The binder covers a mostly helical surface of a cytoplasmic protein from Gammaproteobacteria, where leucines and methionines lie beside loops bearing lysines and acidic residues. It is an antibody Fv, with heavy and light chain residues prefixed H: and L: and numbered sequentially along each chain. Unprefixed residues are the target's. All structures and binding effects here are computed estimates, untested by experiment.

Target sequence: MDRELAEKTSLLALKIGAAMDNNLALIKDGCSEQEFKNYQQATGKVMGELLTSFMNPIYEQHPSLKPKKMGGEYEVDPKIYK

Starting Fv: VH: QVQLVQSGAEVKKPGASVKVSCKASGYNTISYAINWVRQAPGQGLEWMGWIHHFLGWTDYAQKVQGRVTMTADTSTSTAYMDLRSLRSDDTAVYYCARTSLFTLSYGMDVWGQGTTVTVSS VL: DIVMTQTPLSLSVTPGQPASISCKSSQSVEDSNGNIELYWYLQKPGQPPQLLIYENSNRFSGVPDRFSGSGSGTDFTLKISRVEAEDVGIYYCMQSGQFPVTFGQGTKVEIK

In silico complex, binder last:
């Protein structure tokens, strides 16, 4: 995967991760404790695959794309989370 | 609610080790790093390092490099900070605090209650 | 390491009056996208710190609008438009623009 497409794919994965976290917060506020726990577990599985199957392979091939918060040098533009 | 609950106070002698725990609840821990911040009596805040349990990454402040190990247990949602070769100037309240991994905000939005570690001979 | 210098170190304020706290960084805390990695915390007596302001000027959820952050370059300010009894404690600035994360030395705010 060339760097330009890898960058777009990494930014998409970051957007998906943020969206999953935001949604879990809504579920905590609006659902029973049991329903929250079920979705907390489900969200964790999806996020685990996002990190291991989507994001880490990109950063192994293109280390310059690894976000600063994840131990890399890439400075993510917060506008992607709009 | 979202909370971080830390282990209780510790009294140690110089040369010993201490392991402080930080149990998370009410949120998805895979999306956050845990920072460790300490505060000596009457002093300000000092960042010690951070861990992302799932990614296996840690970063330590230079002052504690070589003496600290930060770990985490996914099954219990608990992070740990192990500080070795304790000295009297390690006497402090030790806080854990979370930071979102998937945003640019490095703000520590939820803090544990703190763990007092006293190192005296 | 980036040194964060707060002034004043102590502030005694009549209730209802404004307060202003300065935080100066030894180097820029801006990232390449222009984001200012500056944060403000309040530590009330006997409590852990709590986040007030993130990324220089954004109030954290639940923080009253009497708190505002501003600044640019290396000079940053936290303002409290009308100090209340519940605002007593020690205020810290923090930077994350460069590793390691560093805090200012704190500003103690008291009611007079």
């Amino acid at each position: 995967m060339d760097r330009e497409l890898a960058e777009k794919t990494s930014l998409l994965a970051l957007k998906i991760g943020a969206a999953m976290d935001n949604n879990l917060a809504l579920i905590k506020d609006g659902c029973s404790e049991q329903e929250f726990k079920n979705y907390q577990q489900a969200t964790g599985k999806v996020m685990g695959e996002l990190l291991t199957s989507f994001m880490n392979p990109i950063y192994e091939q293109h280390p310059s794309l690894k976000p600063k918060k994840m131990g890399g040098e890439y400075e993510v533009d917060p506008k992607i989370y709009k | 609610q979202v909370q971080l609950v830390q282990s209780g106070a510790e009294v140690k002698k110089p040369g010993a080790s201490v392991k402080v725990s930080c149990k998370a609840s009410g949120y998805n821990t895979i999306s956050y790093a845990i920072n460790w911040v300490r505060q000596a009596p009457g002093q300000g805040l000092e960042w010690m390092g951070w861990i992302h349990h799932f990614l296996g990454w840690t970063d330590y402040a230079q002052k504690v490099q070589g003496r600290v190990t930060m770990t985490a247990d996914t099954s219990t949602s608990t992070a740990y900070m192990d500080l070795r070769s304790l000295r009297s100037d390690d006497t402090a309240v030790y806080y854990c605090a979370r930071t979102s991994l998937f945003t640019l905000s490095y703000g520590m939005d939820v803090w544990g209650q703190g763990t007092t570690v006293t190192v005296s001979s | 390491d980036i040194v964060m210098t707060q002034t004043p170190l102590s502030l005694s304020v009549t209730p209802g009056q404004p307060a202003s706290i300065s935080c100066k960084s030894s180097q820029s805390v801006e990232d390449s996208n222009g984001n200012i990695e500056l944060y403000w915390y309040l530590q009330k007596p006997g409590q852990p710190p709590q986040l007030l302001i993130y990324e220089n000027s954004n109030r954290f959820s639940g923080v009253p609008d009497r708190f505002s952050g501003s600044g640019s370059g290396t000079d940053f300010t936290l303002k409290i438009s009308r100090v209340e009894a519940e605002d007593v404690g020690i205020y810290y600035c923090m930077q994350s623009g460069q590793f390691p994360v560093t805090f200012g030395q704190g500003t103690k705010v008291e009611i007079k």

Round 1 makes H:F102H/H:S105E in CDR-H3. H:Phe102 sits among Leu14, Gly17, Ala18, Met47, Met55 and Met70 and has a backbone hydrogen bond to Tyr81, while H:Ser105 has one to Lys69. Relative to the starting baseline, the pair is predicted to bind far worse. No reliable pose emerges, but a polar histidine plausibly suits this greasy pocket poorly.

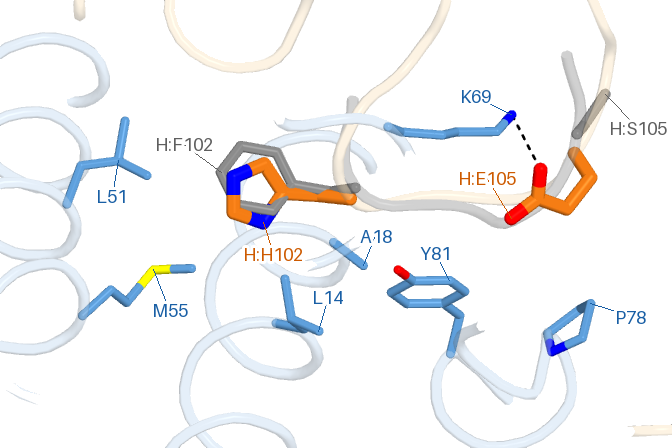
H:F102H/H:S105E near Leu14, Met55, Lys69 and Tyr81, with old side chains gray, new ones orange and target residues blue. The close-ups each come from a single predicted structure, whose polar contacts are dashed; the text goes by what most predictions agree on, which may be fewer bonds.

Round 2 tries H:Y27R/H:W57Q. H:Tyr27 in CDR-H1 has a backbone hydrogen bond to Gln40, and H:Trp57 in CDR-H2 rests against Lys66 and Met70. This variant is predicted to be a far weaker binder than the baseline. Its placement is uncertain, though losing the broad tryptophan ring may contribute.

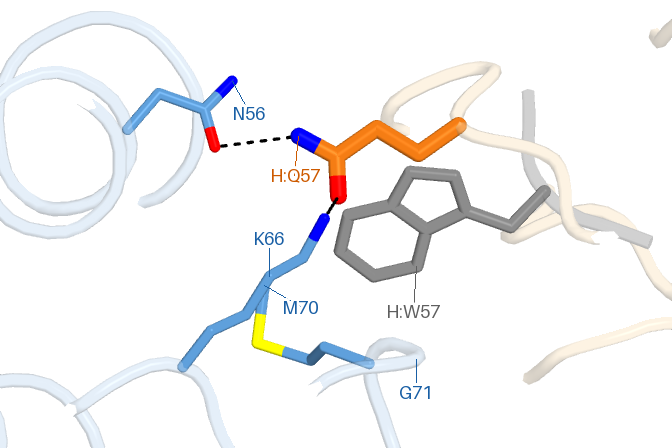
H:W57Q near Lys66, Met70 and Gly71.

Round 3 makes H:F54H/H:L55M in CDR-H2, where H:Phe54 touches Gly48 and Thr52, and H:Leu55 touches Leu51. Scoring the pair predicts better binding, and both mutations join the baseline. H:His54 keeps only Gly48, while H:Met55 spans Leu51, Thr52 and Asn56. The longer, flexible methionine may follow the helix more closely.

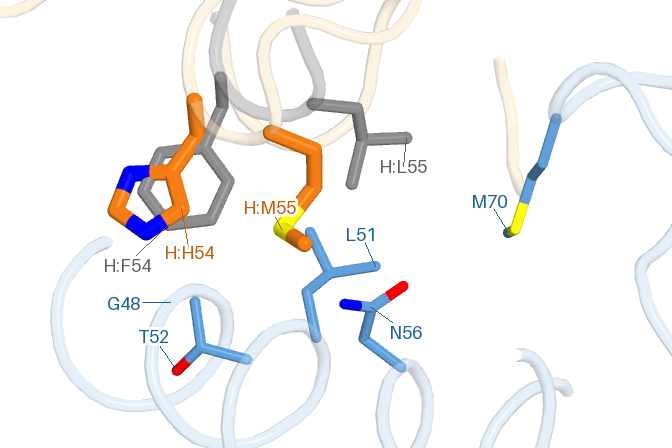
H:F54H/H:L55M beside Gly48, Leu51, Thr52 and Asn56.

In round 4, H:M55E/H:T103I replaces that methionine and a CDR-H3 threonine that hydrogen-bonds to Lys69 through backbone and side chain. Relative to the baseline, binding is expected to be much worse. H:Glu55 bonds to Asn56, and H:Ile103 meets Ala18. These contacts probably cannot repay the lost helix packing and lysine bonds.

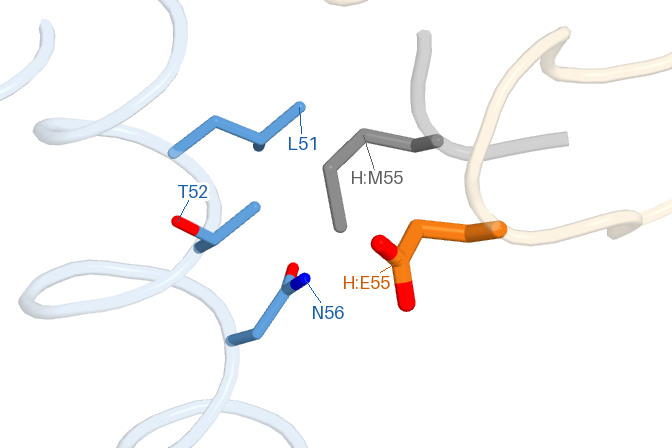
H:M55E beside Leu51, Thr52 and Asn56.

Round 5 tests H:Y27E/L:N35T. H:Tyr27 bonds to Gln40, and L:Asn35 in CDR-L1 lies against Pro78. The variant is modelled as a much weaker binder than the baseline. H:Glu27 contacts Phe36 instead, and L:Thr35 only grazes Pro78. H:Ile30, H:Phe102 and H:Thr103 each lose a contact too, suggesting that changes at the rim disturb the centre.

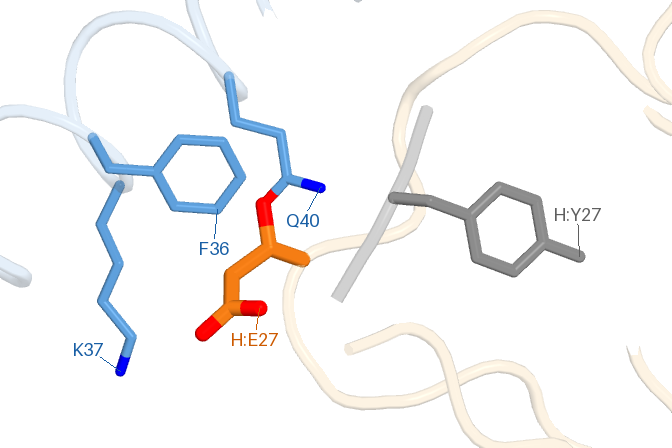
H:Y27E near Phe36, Lys37 and Gln40, with the old binder overlaid on the new pose.

Round 6 makes H:S100N/H:L101I in CDR-H3. H:Ser100 has a backbone hydrogen bond to Lys69, and H:Leu101 touches Met70. Scoring suggests better predicted binding, so both are carried forward. H:Asn100 bonds to Asp21, and H:Ile101 contacts Lys69 and Met70, although H:Trp50 and H:Thr103 release Lys69. The amide may help by reaching a carboxylate that serine does not.

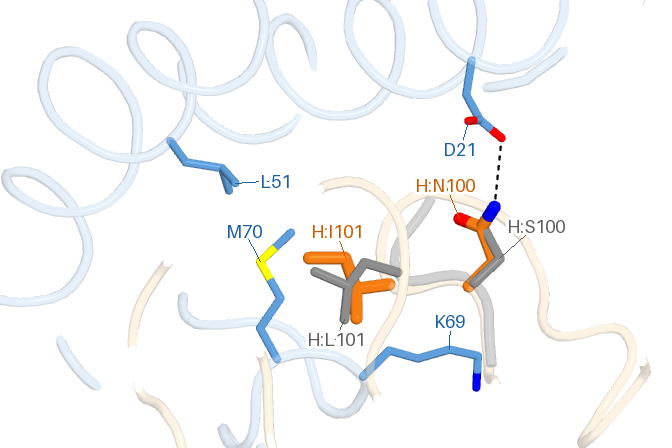
H:S100N/H:L101I near Asp21, Lys69 and Met70.

Round 7 tries L:D31R/L:G97N. L:Asp31 lies against the similarly charged Glu75, and L:Gly97 in CDR-L3 has a backbone hydrogen bond to Lys68. Relative to the baseline, the pair is predicted to bind far worse. L:Arg31 still touches Glu75 but approaches the positive Lys68, which L:Asn97 merely brushes. CDR-H3 gains backbone bonds to Lys69, while L:Asn33 loses its hold on Glu75 and Asp77. One repulsion seems to replace another, with the Lys68 bond lost as well.

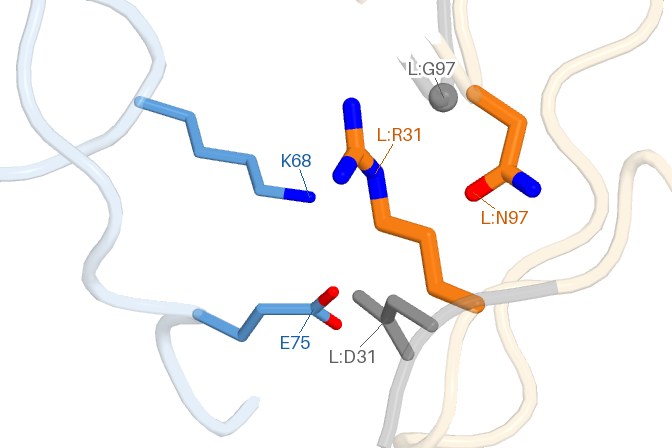
L:D31R/L:G97N beside Lys68 and Glu75.

Round 8 tests L:E37R/L:F99I. L:Glu37 forms a salt bridge with Lys69 in the baseline, and L:Phe99 skims Lys68. This variant is expected to be a far weaker binder. It cannot be placed reliably, but reversing the charge next to Lys69 is a likely cause.

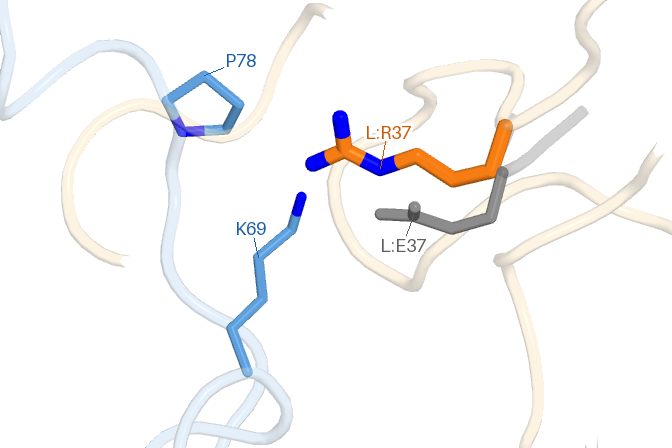
L:E37R near Lys69 and Pro78.

Round 9 makes H:I30D/L:N33R. H:Ile30 rests on Met47 and Leu51, while L:Asn33 bonds to the backbones of Glu75 and Val76 and touches Asp77. Scoring predicts much poorer binding. H:Asp30 bonds to the Gly48 backbone, and L:Arg33 gains a salt bridge to Asp77 but drops the Val76 bond. Losing nonpolar packing at H:30 may outweigh the new polar contacts.

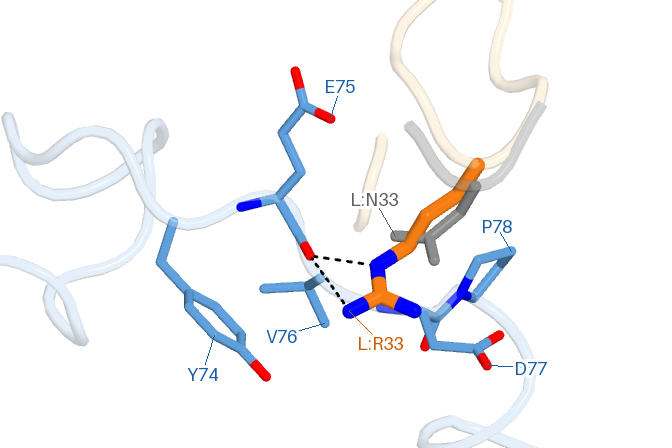
L:N33R beside Glu75, Val76 and Asp77.

In round 10, H:F102T/L:G97A changes the phenylalanine in the hydrophobic pocket and the glycine bonded to Lys68. Relative to the baseline, computed binding is far worse. L:Ala97 keeps the backbone bond, whereas H:Thr102 scarcely reaches the pocket walls. An underfilled pocket is the likelier explanation.

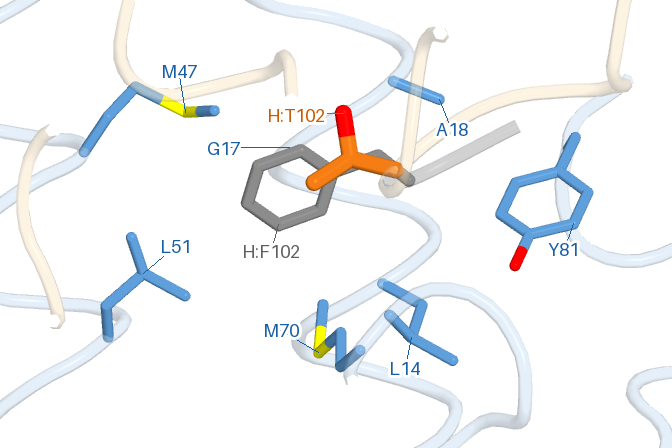
H:F102T among Leu14, Ala18, Met47, Met70 and Tyr81.

Round 11 tries H:M55L/H:L104P. H:Met55 covers Leu51, Thr52 and Asn56, and H:Leu104 in CDR-H3 touches Pro78. The variant is predicted to be a weaker binder than the baseline. H:Leu55 retains only Leu51, and H:Pro104 lies against Lys69. Reduced coverage of the helix may account for the decline.

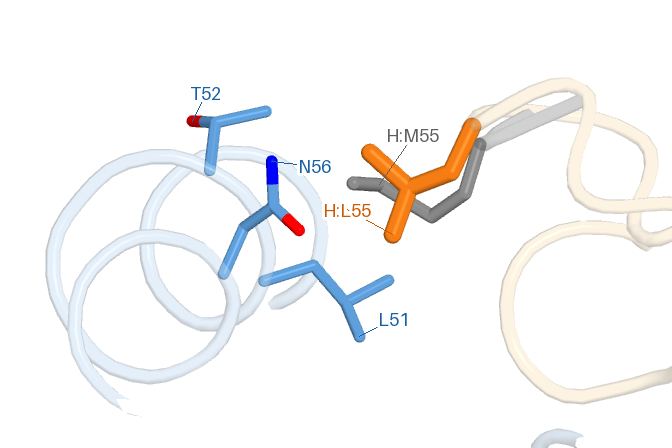
H:M55L beside Leu51, Thr52 and Asn56.

Round 12 makes H:T99V/H:L104P in CDR-H3. H:Thr99 has no consistent target contact, and H:Leu104 touches Pro78. Scoring predicts better binding, and both enter the baseline. H:Val99 grazes Lys69, and H:Pro104 now rests on Pro78 and Tyr81. H:Trp50 gains Lys69, H:Trp57 gains Leu51 and H:Gly26 bonds to Lys28, though H:Ile101 loses Lys69 and H:Phe102 its Tyr81 bond. The pair may reshape the loop favorably; given round 11, proline alone does not ensure a gain.

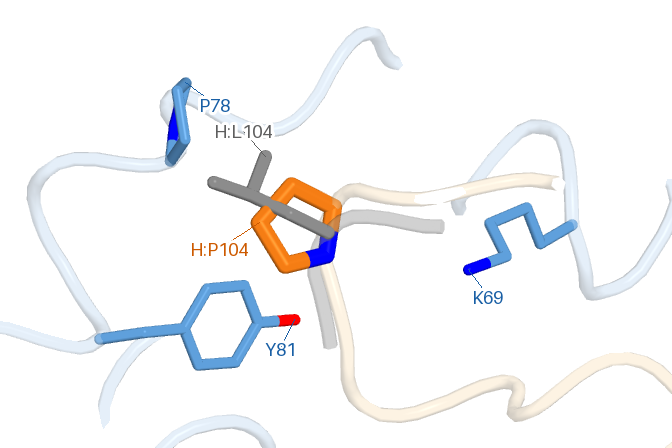
H:L104P near Lys69, Pro78 and Tyr81.

Round 13 tests H:W57Y/H:N100D. H:Trp57 contacts Leu51, Lys66 and Met70, while H:Asn100 bonds to Asp21 and, through backbone, Lys69. Relative to the baseline, the pair is expected to bind far worse. H:Tyr57 touches only Met70 and Gly71, and H:Asp100 puts negative charge beside Asp21. Repulsion in place of a hydrogen bond probably compounds the reduced packing.

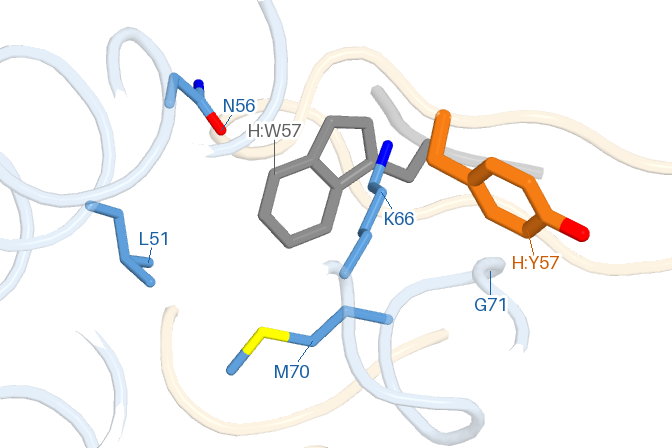
H:W57Y near Leu51, Lys66, Met70 and Gly71.

Round 14 tries H:N28R/H:V99G. H:Asn28 in CDR-H1 touches Leu24, and H:Val99 lightly meets Lys69. This variant is modelled as a much weaker binder than the baseline. H:Arg28 only skims Gln40 and Gly44, and H:Gly99 makes no lasting contact. Lys69 exchanges H:Trp50 and H:Asn100 for H:Pro104 and L:Glu37, perhaps because glycine loosens the base of CDR-H3.

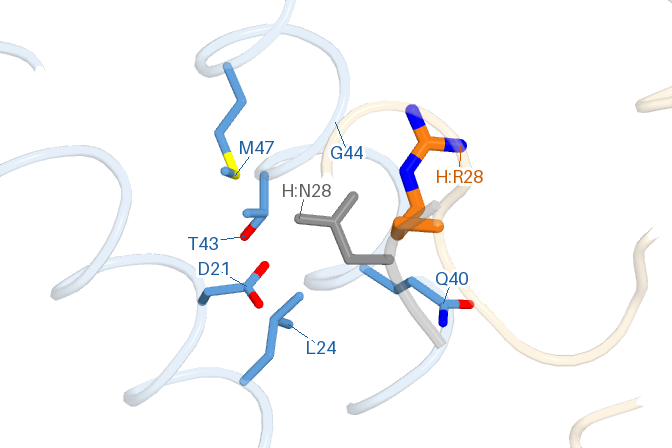
H:N28R near Leu24, Gln40 and Gly44.

Round 15 makes H:I30V/H:H53P. H:Ile30 lies on Met47 and Leu51, while H:His53 in CDR-H2 has no stable target contact. Scoring suggests better predicted binding, and both are kept. H:Val30 sits against Gly44 and Met47, H:Pro53 stays off the target, and CDR-H1 loses contacts with Asp21, Leu24 and Lys28. The contacts do not explain the gain, though proline might steady CDR-H2.

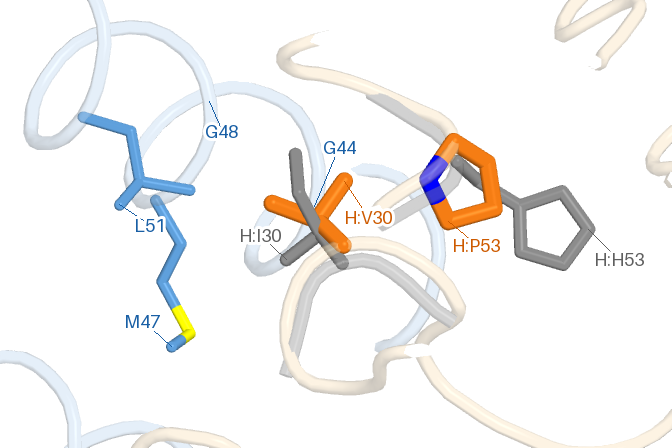
H:I30V/H:H53P with Gly44, Met47, Gly48 and Leu51.

The best design overall carries H:I30V/H:H53P/H:F54H/H:L55M/H:T99V/H:S100N/H:L101I/H:L104P and an unchanged light chain. It is predicted to bind far better than the start, with a confidently modelled interface.

Final Fv: VH: QVQLVQSGAEVKKPGASVKVSCKASGYNTVSYAINWVRQAPGQGLEWMGWIHPHMGWTDYAQKVQGRVTMTADTSTSTAYMDLRSLRSDDTAVYYCARVNIFTPSYGMDVWGQGTTVTVSS VL: DIVMTQTPLSLSVTPGQPASISCKSSQSVEDSNGNIELYWYLQKPGQPPQLLIYENSNRFSGVPDRFSGSGSGTDFTLKISRVEAEDVGIYYCMQSGQFPVTFGQGTKVEIK

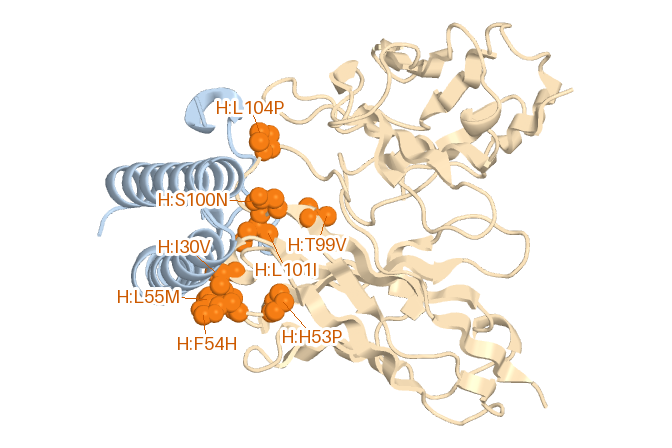
The final complex, with the target pale blue, the binder pale orange and mutated side chains as orange spheres.

Because mutations come in pairs, preferences at single positions are inferences. The predictions favor a hydrophobic centre: a large aromatic at H:102 in the pocket lined by Leu14 and Met47, tryptophan at H:57 over Leu51 and Met70, methionine at H:55 along Leu51, Thr52 and Asn56, and branched nonpolar residues at H:30 and H:101. Proline is favored at H:104 together with H:Val99, and at H:53 together with H:Val30.

Around that centre, they favor neutral hydrogen-bonding partners: H:Ser31 and H:Asn100 for Asp21, H:Thr103 and H:Ser105 for Lys69, L:Ser32 and L:Asn33 for the Glu75 loop, and L:Gly97 for Lys68. They disfavor shrinking H:Phe102 or H:Trp57, putting acids on the nonpolar helix face, and placing like charges beside Asp21, Lys68 or Lys69. Every pair that introduces an arginine, aspartate or glutamate is predicted to bind far worse.